A helical minibinder against a Parcubacteria two-component regulator

The starting design was a 77-residue minibinder that laid two helices against its target, a two-component transcriptional regulator of the winged helix family from the Parcubacteria group. The target sequence may represent just one domain of that protein. All structures and binding effects here are model predictions, and experiments might show something different.

Target sequence: MRDMSKLSKTKPTKTKVKDKTILIIEDDRFVSGMYADKLISVGFKVHSAFDGEAGLNLALANHPDIILLDVMLPIIDGFEVLRRLKSNKELASVPVIILSNLGDPEQVKTGLKLGASDYMIKAYFVPSEVLAHIQALVK

Starting binder sequence: MTIEEYRDDIEFDKGLIAYLKKKLVRTKAKLAAAIAAGASEAEIERLRDKVRYTKKMIRDTKKLKGRTERKLAAAQQ

The binder's first helix ran from target Val126, Pro127 and Ser128, past Met34 and Tyr35, to Phe30, Val31 and Asp28. Its second helix lay against target Met72, Asn101 and the stretch from Ala123 to Val126, with a salt bridge to Glu129. Each variant was made by mutating the running best binder and was compared with it.

The first variant was D9W, in the first helix. Asp9 had rested against target Val126, Pro127 and Ser128, hydrogen bonding to both the side chain and backbone of the serine. The prediction for D9W was that binding went down. Trp9 reached target Lys38 and residues 125 to 127, but the hydrogen bonds vanished and the binder shifted, gaining contacts with target Leu102 while losing others. A bulky ring probably could not stand in for a small polar anchor.

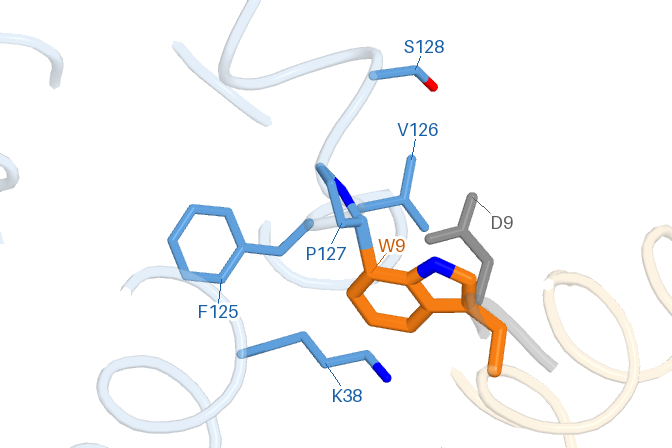
D9W beside target Lys38 and Phe125 to Ser128, with the old side chain in gray, the new one in orange and target residues in blue. In every panel, a dashed line is a polar contact in that particular model; the text goes by what most predictions agree on, which may be fewer bonds.

R67Q changed a second-helix arginine that formed a salt bridge with target Glu129. The calculation suggested poorer binding. Gln67 found no lasting partner, probably because a shorter, neutral side chain could not replace the charge pairing.

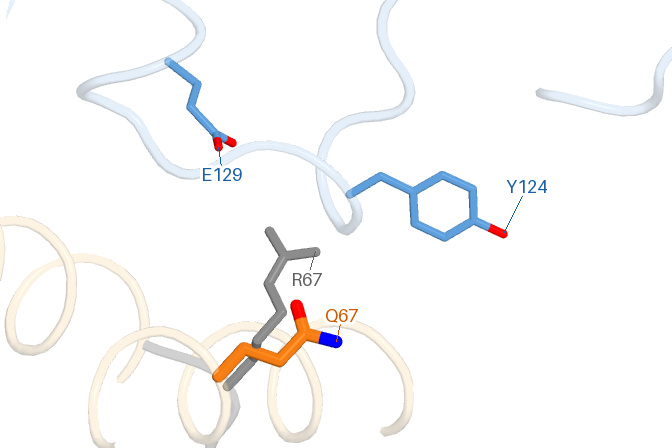
R67Q with target Tyr124 and Glu129.

In E5T+L64M, Glu5 had only grazed target Ser128, while Leu64 in the second helix lay against target Ala123 through Val126. The modelled interaction kept the strength of the running best. Thr5 remained peripheral and Met64 covered the same patch, suggesting that another flexible hydrophobic side chain could serve there. The starting design was retained.

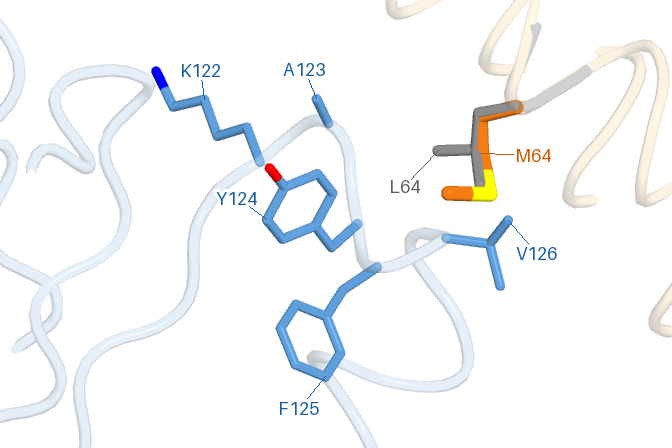
L64M with target Lys122 through Val126.

D9A returned to the aspartate hydrogen bonded to target Ser128. Predicted binding fell sharply, and the binder could no longer be placed with confidence. Alanine adds no bulk, so this result and D9W together pointed to the lost hydrogen bonds as a likely common cause.

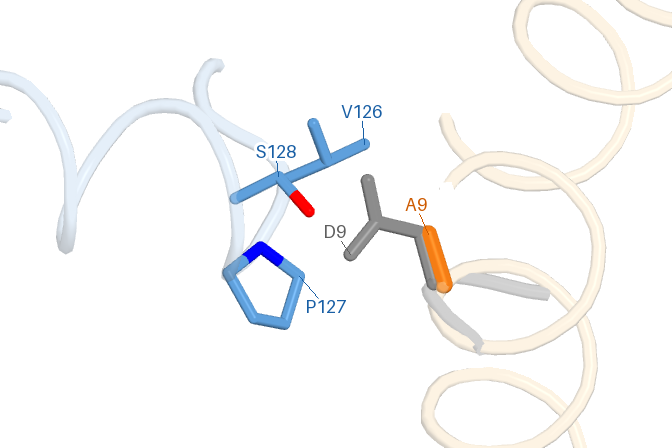
D9A laid onto the earlier design's pose, with target Val126, Pro127 and Ser128.

M57W+D60E altered the middle of the second helix, where Met57 touched target Asn101 and Asp60 brushed target Ala123. The calculation suggested much better binding. Trp57 spanned target Val31, Asn101, Lys122 and Ala123, and the longer Glu60 settled against Ala123. The broad indole ring may have filled space that methionine left open, although this variant could not separate the two mutations. It became the running best.

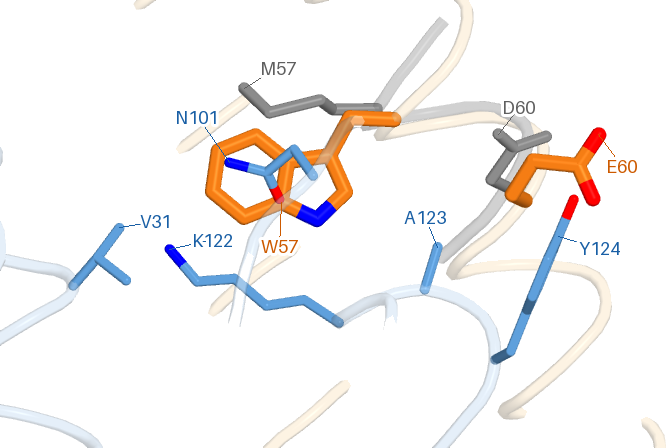
M57W+D60E with target Val31, Asn101, Lys122, Ala123 and Tyr124.

Y53T replaced a second-helix tyrosine that now lay against target Met72, Asn101 and Leu102. The modelled interaction lost a great deal of strength against the running best. Thr53 kept only the Leu102 contact, and binder Glu60 came away from target Ala123. Threonine may have been too short for this site, and its branched side chain is also poorly suited to a helix.

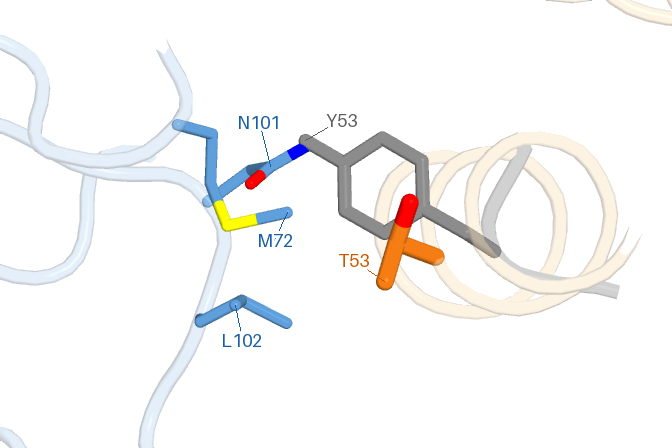
Y53T with target Met72, Asn101 and Leu102.

G15D changed a first-helix glycine at the fringe of target Phe30 and Met34. Here the prediction was that binding went up. Asp15 was just as marginal to the interface, so the contacts did not explain the gain, though replacing a flexible glycine may have steadied the helix. G15D was carried forward alongside M57W+D60E.

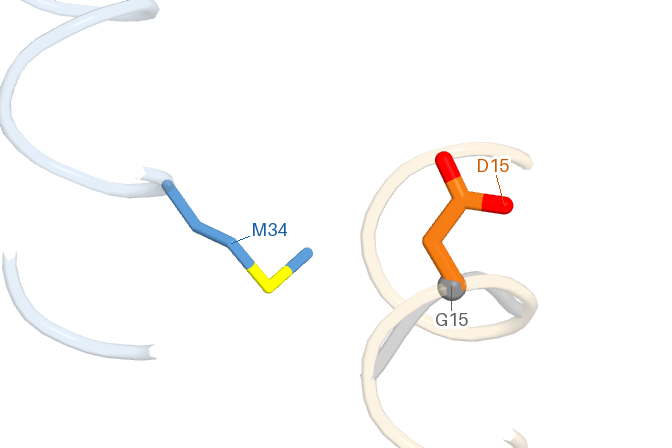
G15D with target Met34.

Y19T+K23H changed both first-helix partners of target Asp28. Tyr19 had hydrogen bonded to it while lying against target Phe30 and Val31, and Lys23 had formed a salt bridge with it. The calculation suggested far poorer binding, with no reliable placement of the binder. Short threonine and mostly neutral histidine probably served the aspartate badly, but their separate effects were unknown.

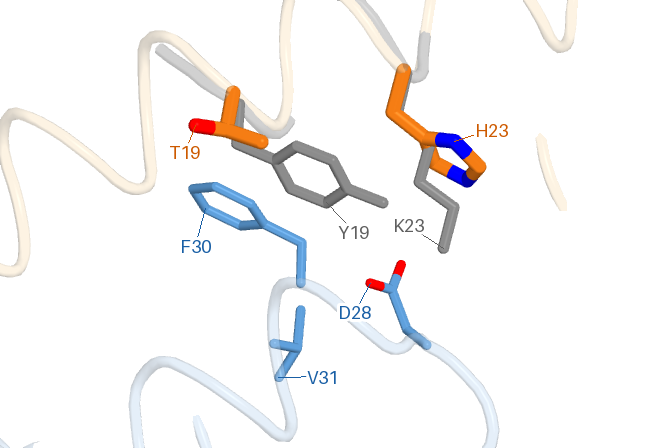
Y19T+K23H laid onto the earlier design's pose, with target Asp28, Phe30 and Val31.

W57M+T61M exchanged the tryptophan spanning target Val31, Asn101, Lys122 and Ala123, along with a threonine that skimmed Ala123. The modelled interaction was far weaker than that of the running best, and its geometry was uncertain. Loss of the ring, crowding by the longer Met61, or both could have been responsible.

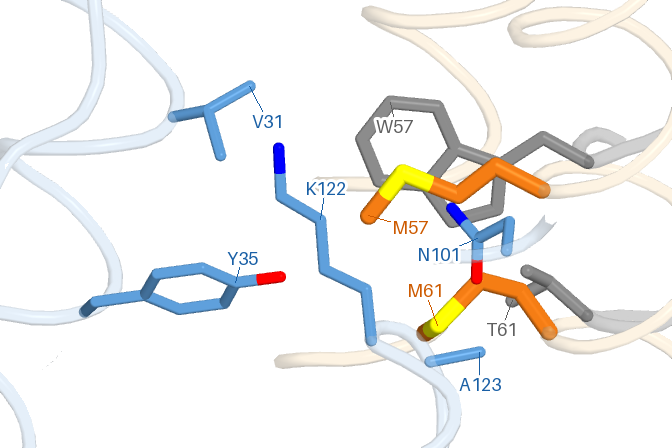
W57M+T61M with target Val31, Tyr35, Asn101, Lys122 and Ala123.

Y19H+V25P combined a change to the tyrosine at target Asp28, Phe30 and Val31 with one to a first-helix valine that had no regular target contact. Predicted binding stayed about flat. His19 kept the Asp28 hydrogen bond and the Phe30 contact but lost Val31, and Pro25 stayed off the interface. Binder Lys50 gained a salt bridge to target Asp27, and binder Lys56 a hydrogen bond to target Tyr124, without evident benefit. The variant was not kept.

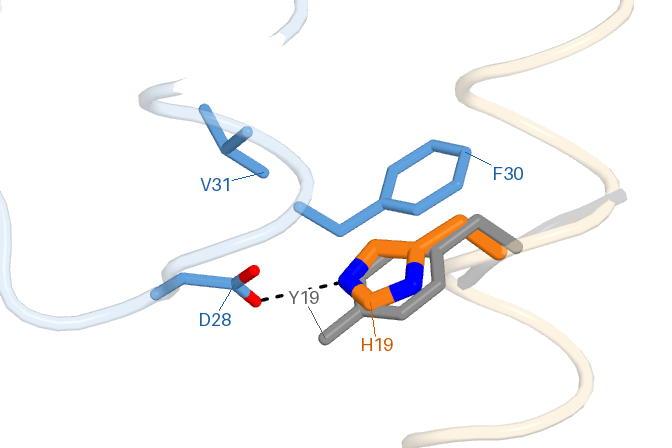
Y19H with target Asp28, Phe30 and Val31.

Y19H was then made alone, replacing the same tyrosine beside target Asp28. The calculation suggested essentially unchanged binding, and the running best stood. Histidine again hydrogen bonded to Asp28 and leaned on target Phe30. A smaller ring with a hydrogen bond donor seemed sufficient, and the contact with target Val31 dispensable.

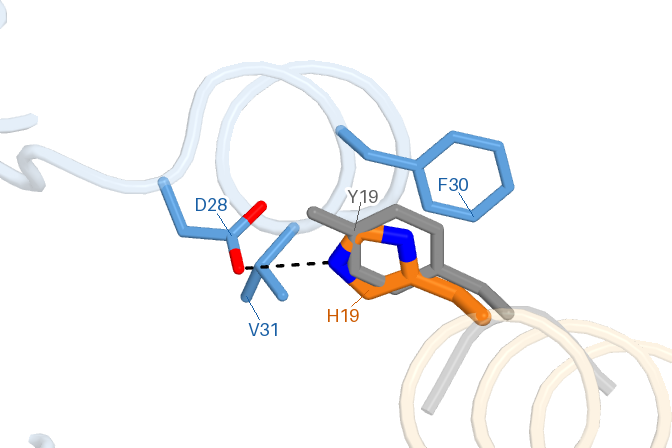
Y19H as a single mutation, with target Asp28, Phe30 and Val31.

In F12A+L16Q+K56R, Phe12 had sat against target Met34, Tyr35 and Pro127, Leu16 had touched Met34, and Lys56 had only brushed target Tyr124. The modelled interaction lost much of its strength, and no trustworthy pose emerged. Shrinking one hydrophobic side chain and making its neighbour polar plausibly removed the cover over Met34, though no single mutation could be blamed.

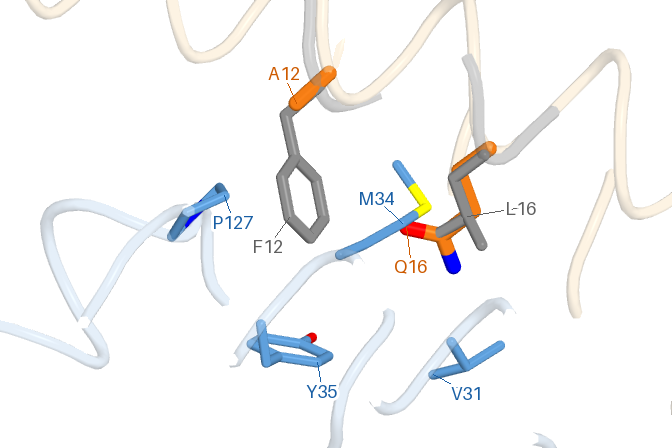
F12A+L16Q laid onto the earlier design's pose, with target Val31, Met34, Tyr35 and Pro127.

Y19H+I44V+Q76L changed the tyrosine at target Asp28 again, together with two second-helix residues that lay away from the target. The prediction was again about flat. His19 made the same contacts as before, while Val44 and Leu76 stayed clear of the interface, which probably explained their lack of effect. These mutations were set aside.

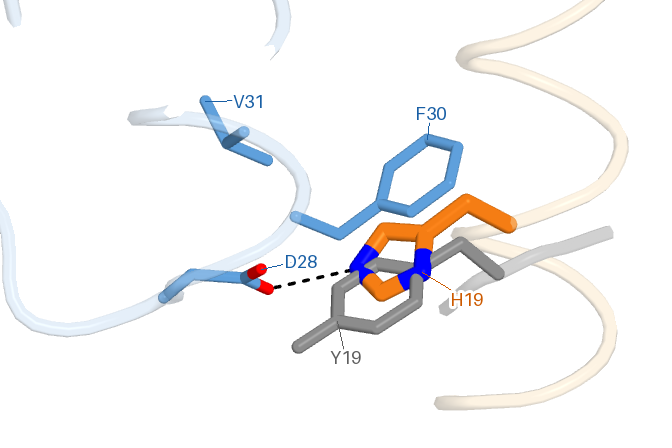
Y19H from the triple variant, with target Asp28, Phe30 and Val31.

V25P alone altered the first-helix valine that lacked a consistent target partner. The calculation suggested little change in binding. Pro25 made no lasting contact either, but the links from binder Lys50 to target Asp27 and binder Lys56 to target Tyr124 reappeared, and binder Tyr53 met target Asn101. Proline may have bent the helix enough to rearrange contacts without improving them overall. It was not adopted.

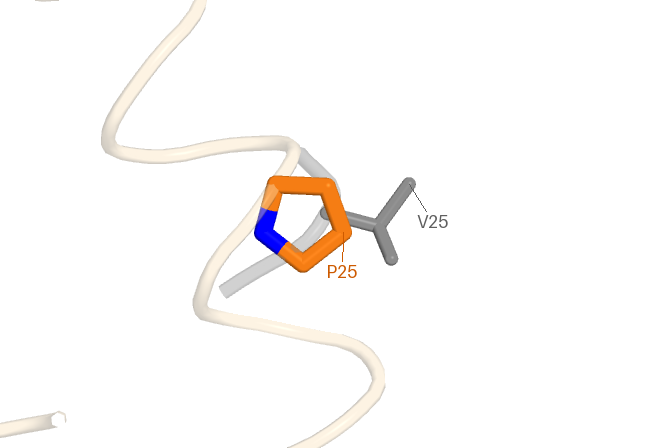
V25P, with no target residue close enough to be drawn.

W57M by itself restored methionine in place of the tryptophan touching target Val31, Asn101, Lys122 and Ala123. The modelled interaction lost strength against the running best. Met57 kept all of those partners except Val31. This suggested that tryptophan had contributed to the earlier gain from M57W+D60E, and that T61M had added to the larger drop with W57M+T61M.

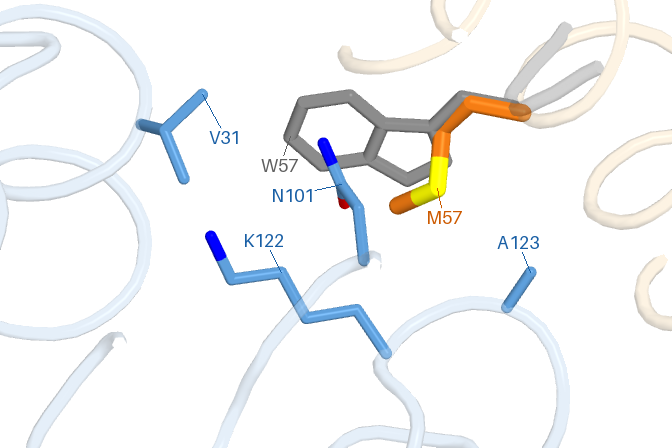
W57M with target Val31, Asn101, Lys122 and Ala123.

K23T+K56F+L64F replaced the lysine paired with target Asp28, the lysine grazing target Tyr124, and the leucine lying on target Tyr124, Phe125 and Val126. Predicted binding went down steeply. Thr23 lost the salt bridge and Phe64 kept only Tyr124. Phe56 now lay against target Ala123 and Tyr124, and binder Asp9 paired with target Lys38, but these additions evidently did not compensate. The missing charge and a poorly fitting ring at position 64 were both plausible causes.

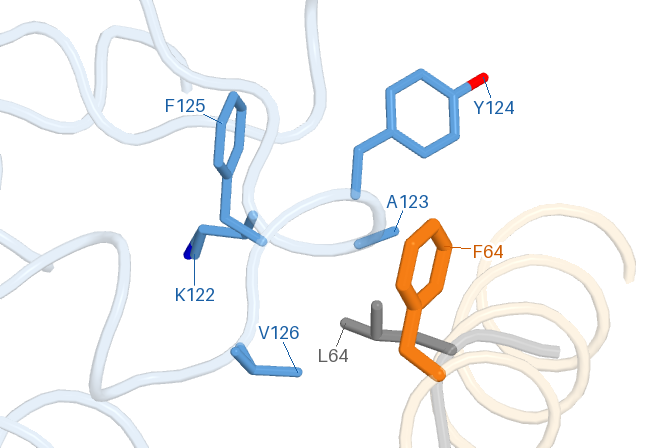
L64F with target Lys122 through Val126.

In D13L+Y19H+Y53R, Asp13 had been at the edge of target Val126 and Pro127, Tyr19 at target Asp28, Phe30 and Val31, and Tyr53 against target Met72. The calculation suggested better binding. Leu13 only skimmed Val126, His19 kept its usual contacts, and Arg53 lightly touched Met72 and target Leu102. Binder Thr68 gained a contact with Val126, while binder Glu60 left target Ala123.

These contacts offered no clear explanation. Since Y19H alone had been neutral, the gain probably involved one or both of the other mutations. Leucine removed a charge beside a hydrophobic patch, and arginine, unlike threonine, is long and helix-friendly. All three mutations entered the running best.

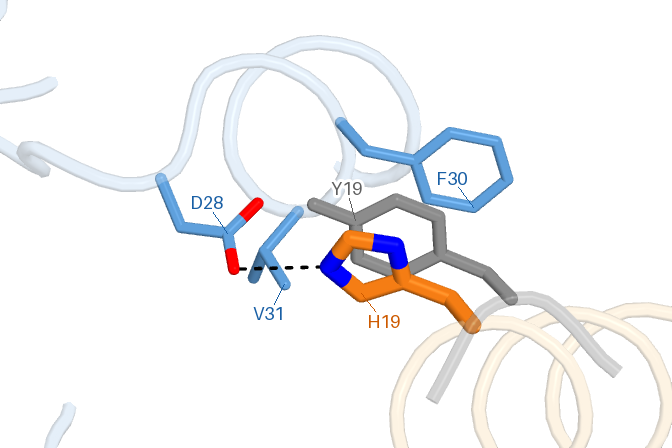
Y19H from D13L+Y19H+Y53R, with target Asp28, Phe30 and Val31.

W57Q put a polar side chain in place of the tryptophan against target Val31, Asn101, Lys122 and Ala123. The modelled interaction roughly kept the strength of the running best. Gln57 touched only Asn101. Binder Glu60 moved from target Tyr124 to Ala123, binder Arg67 hydrogen bonded to the Ala123 backbone, and binder Leu64 lost target Phe125. Those adjustments may have offset the missing ring, so neither bulk nor contact with Val31 appeared essential in this background. Trp57 was retained.

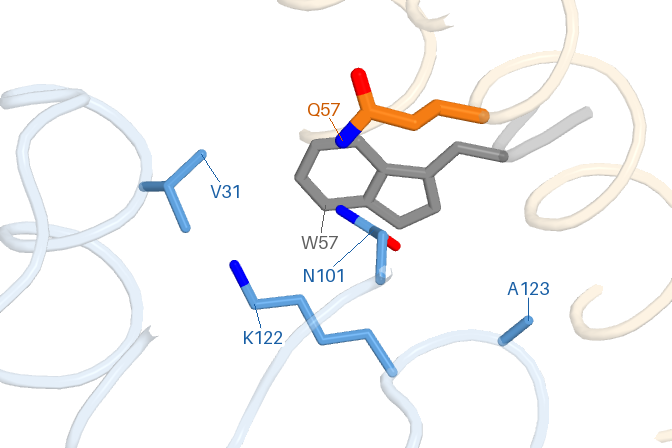
W57Q with target Val31, Asn101, Lys122 and Ala123.

The best design overall carried D13L+G15D+Y19H+Y53R+M57W+D60E. It was predicted to bind far better than the starting design, with a confidently modelled interface.

Final binder sequence: MTIEEYRDDIEFLKDLIAHLKKKLVRTKAKLAAAIAAGASEAEIERLRDKVRRTKKWIRETKKLKGRTERKLAAAQQ

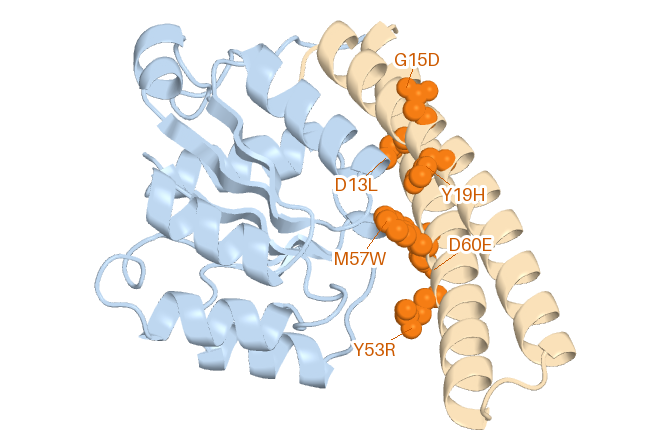
The whole final complex, with the target in pale blue, the binder in pale orange and the side chains that differ from the start as orange spheres.

For this target, the predictions favored a first helix with polar anchors on either side of a hydrophobic centre. One anchor was binder Asp9, hydrogen bonded to target Ser128, where neither alanine nor tryptophan served. The other was a hydrogen-bonding ring at binder position 19, tyrosine or histidine, with Lys23 beside it at target Asp28. Between them, binder Phe12 and Leu16 covered target Met34. The evidence for Phe12, Leu16 and Lys23 came only from combined mutations. Nearby, aspartate was preferred to glycine at position 15, and Leu13 belonged to a favorable combination.

On the second helix, the predictions favored tryptophan over methionine at position 57, facing target Asn101, Lys122 and Ala123, although glutamine matched tryptophan in the final background. Glu60 accompanied it, and leucine or methionine at position 64 suited target Tyr124 to Val126. Position 53 appeared to need a long side chain, tyrosine or arginine, and threonine was one to avoid. Arginine was preferred to glutamine at position 67, though its salt bridge to target Glu129 was not among the final contacts. Met61 and Phe64 warranted caution, having appeared only in combinations with much weaker predicted binding, and the mutations tried away from the interface brought no predicted gain.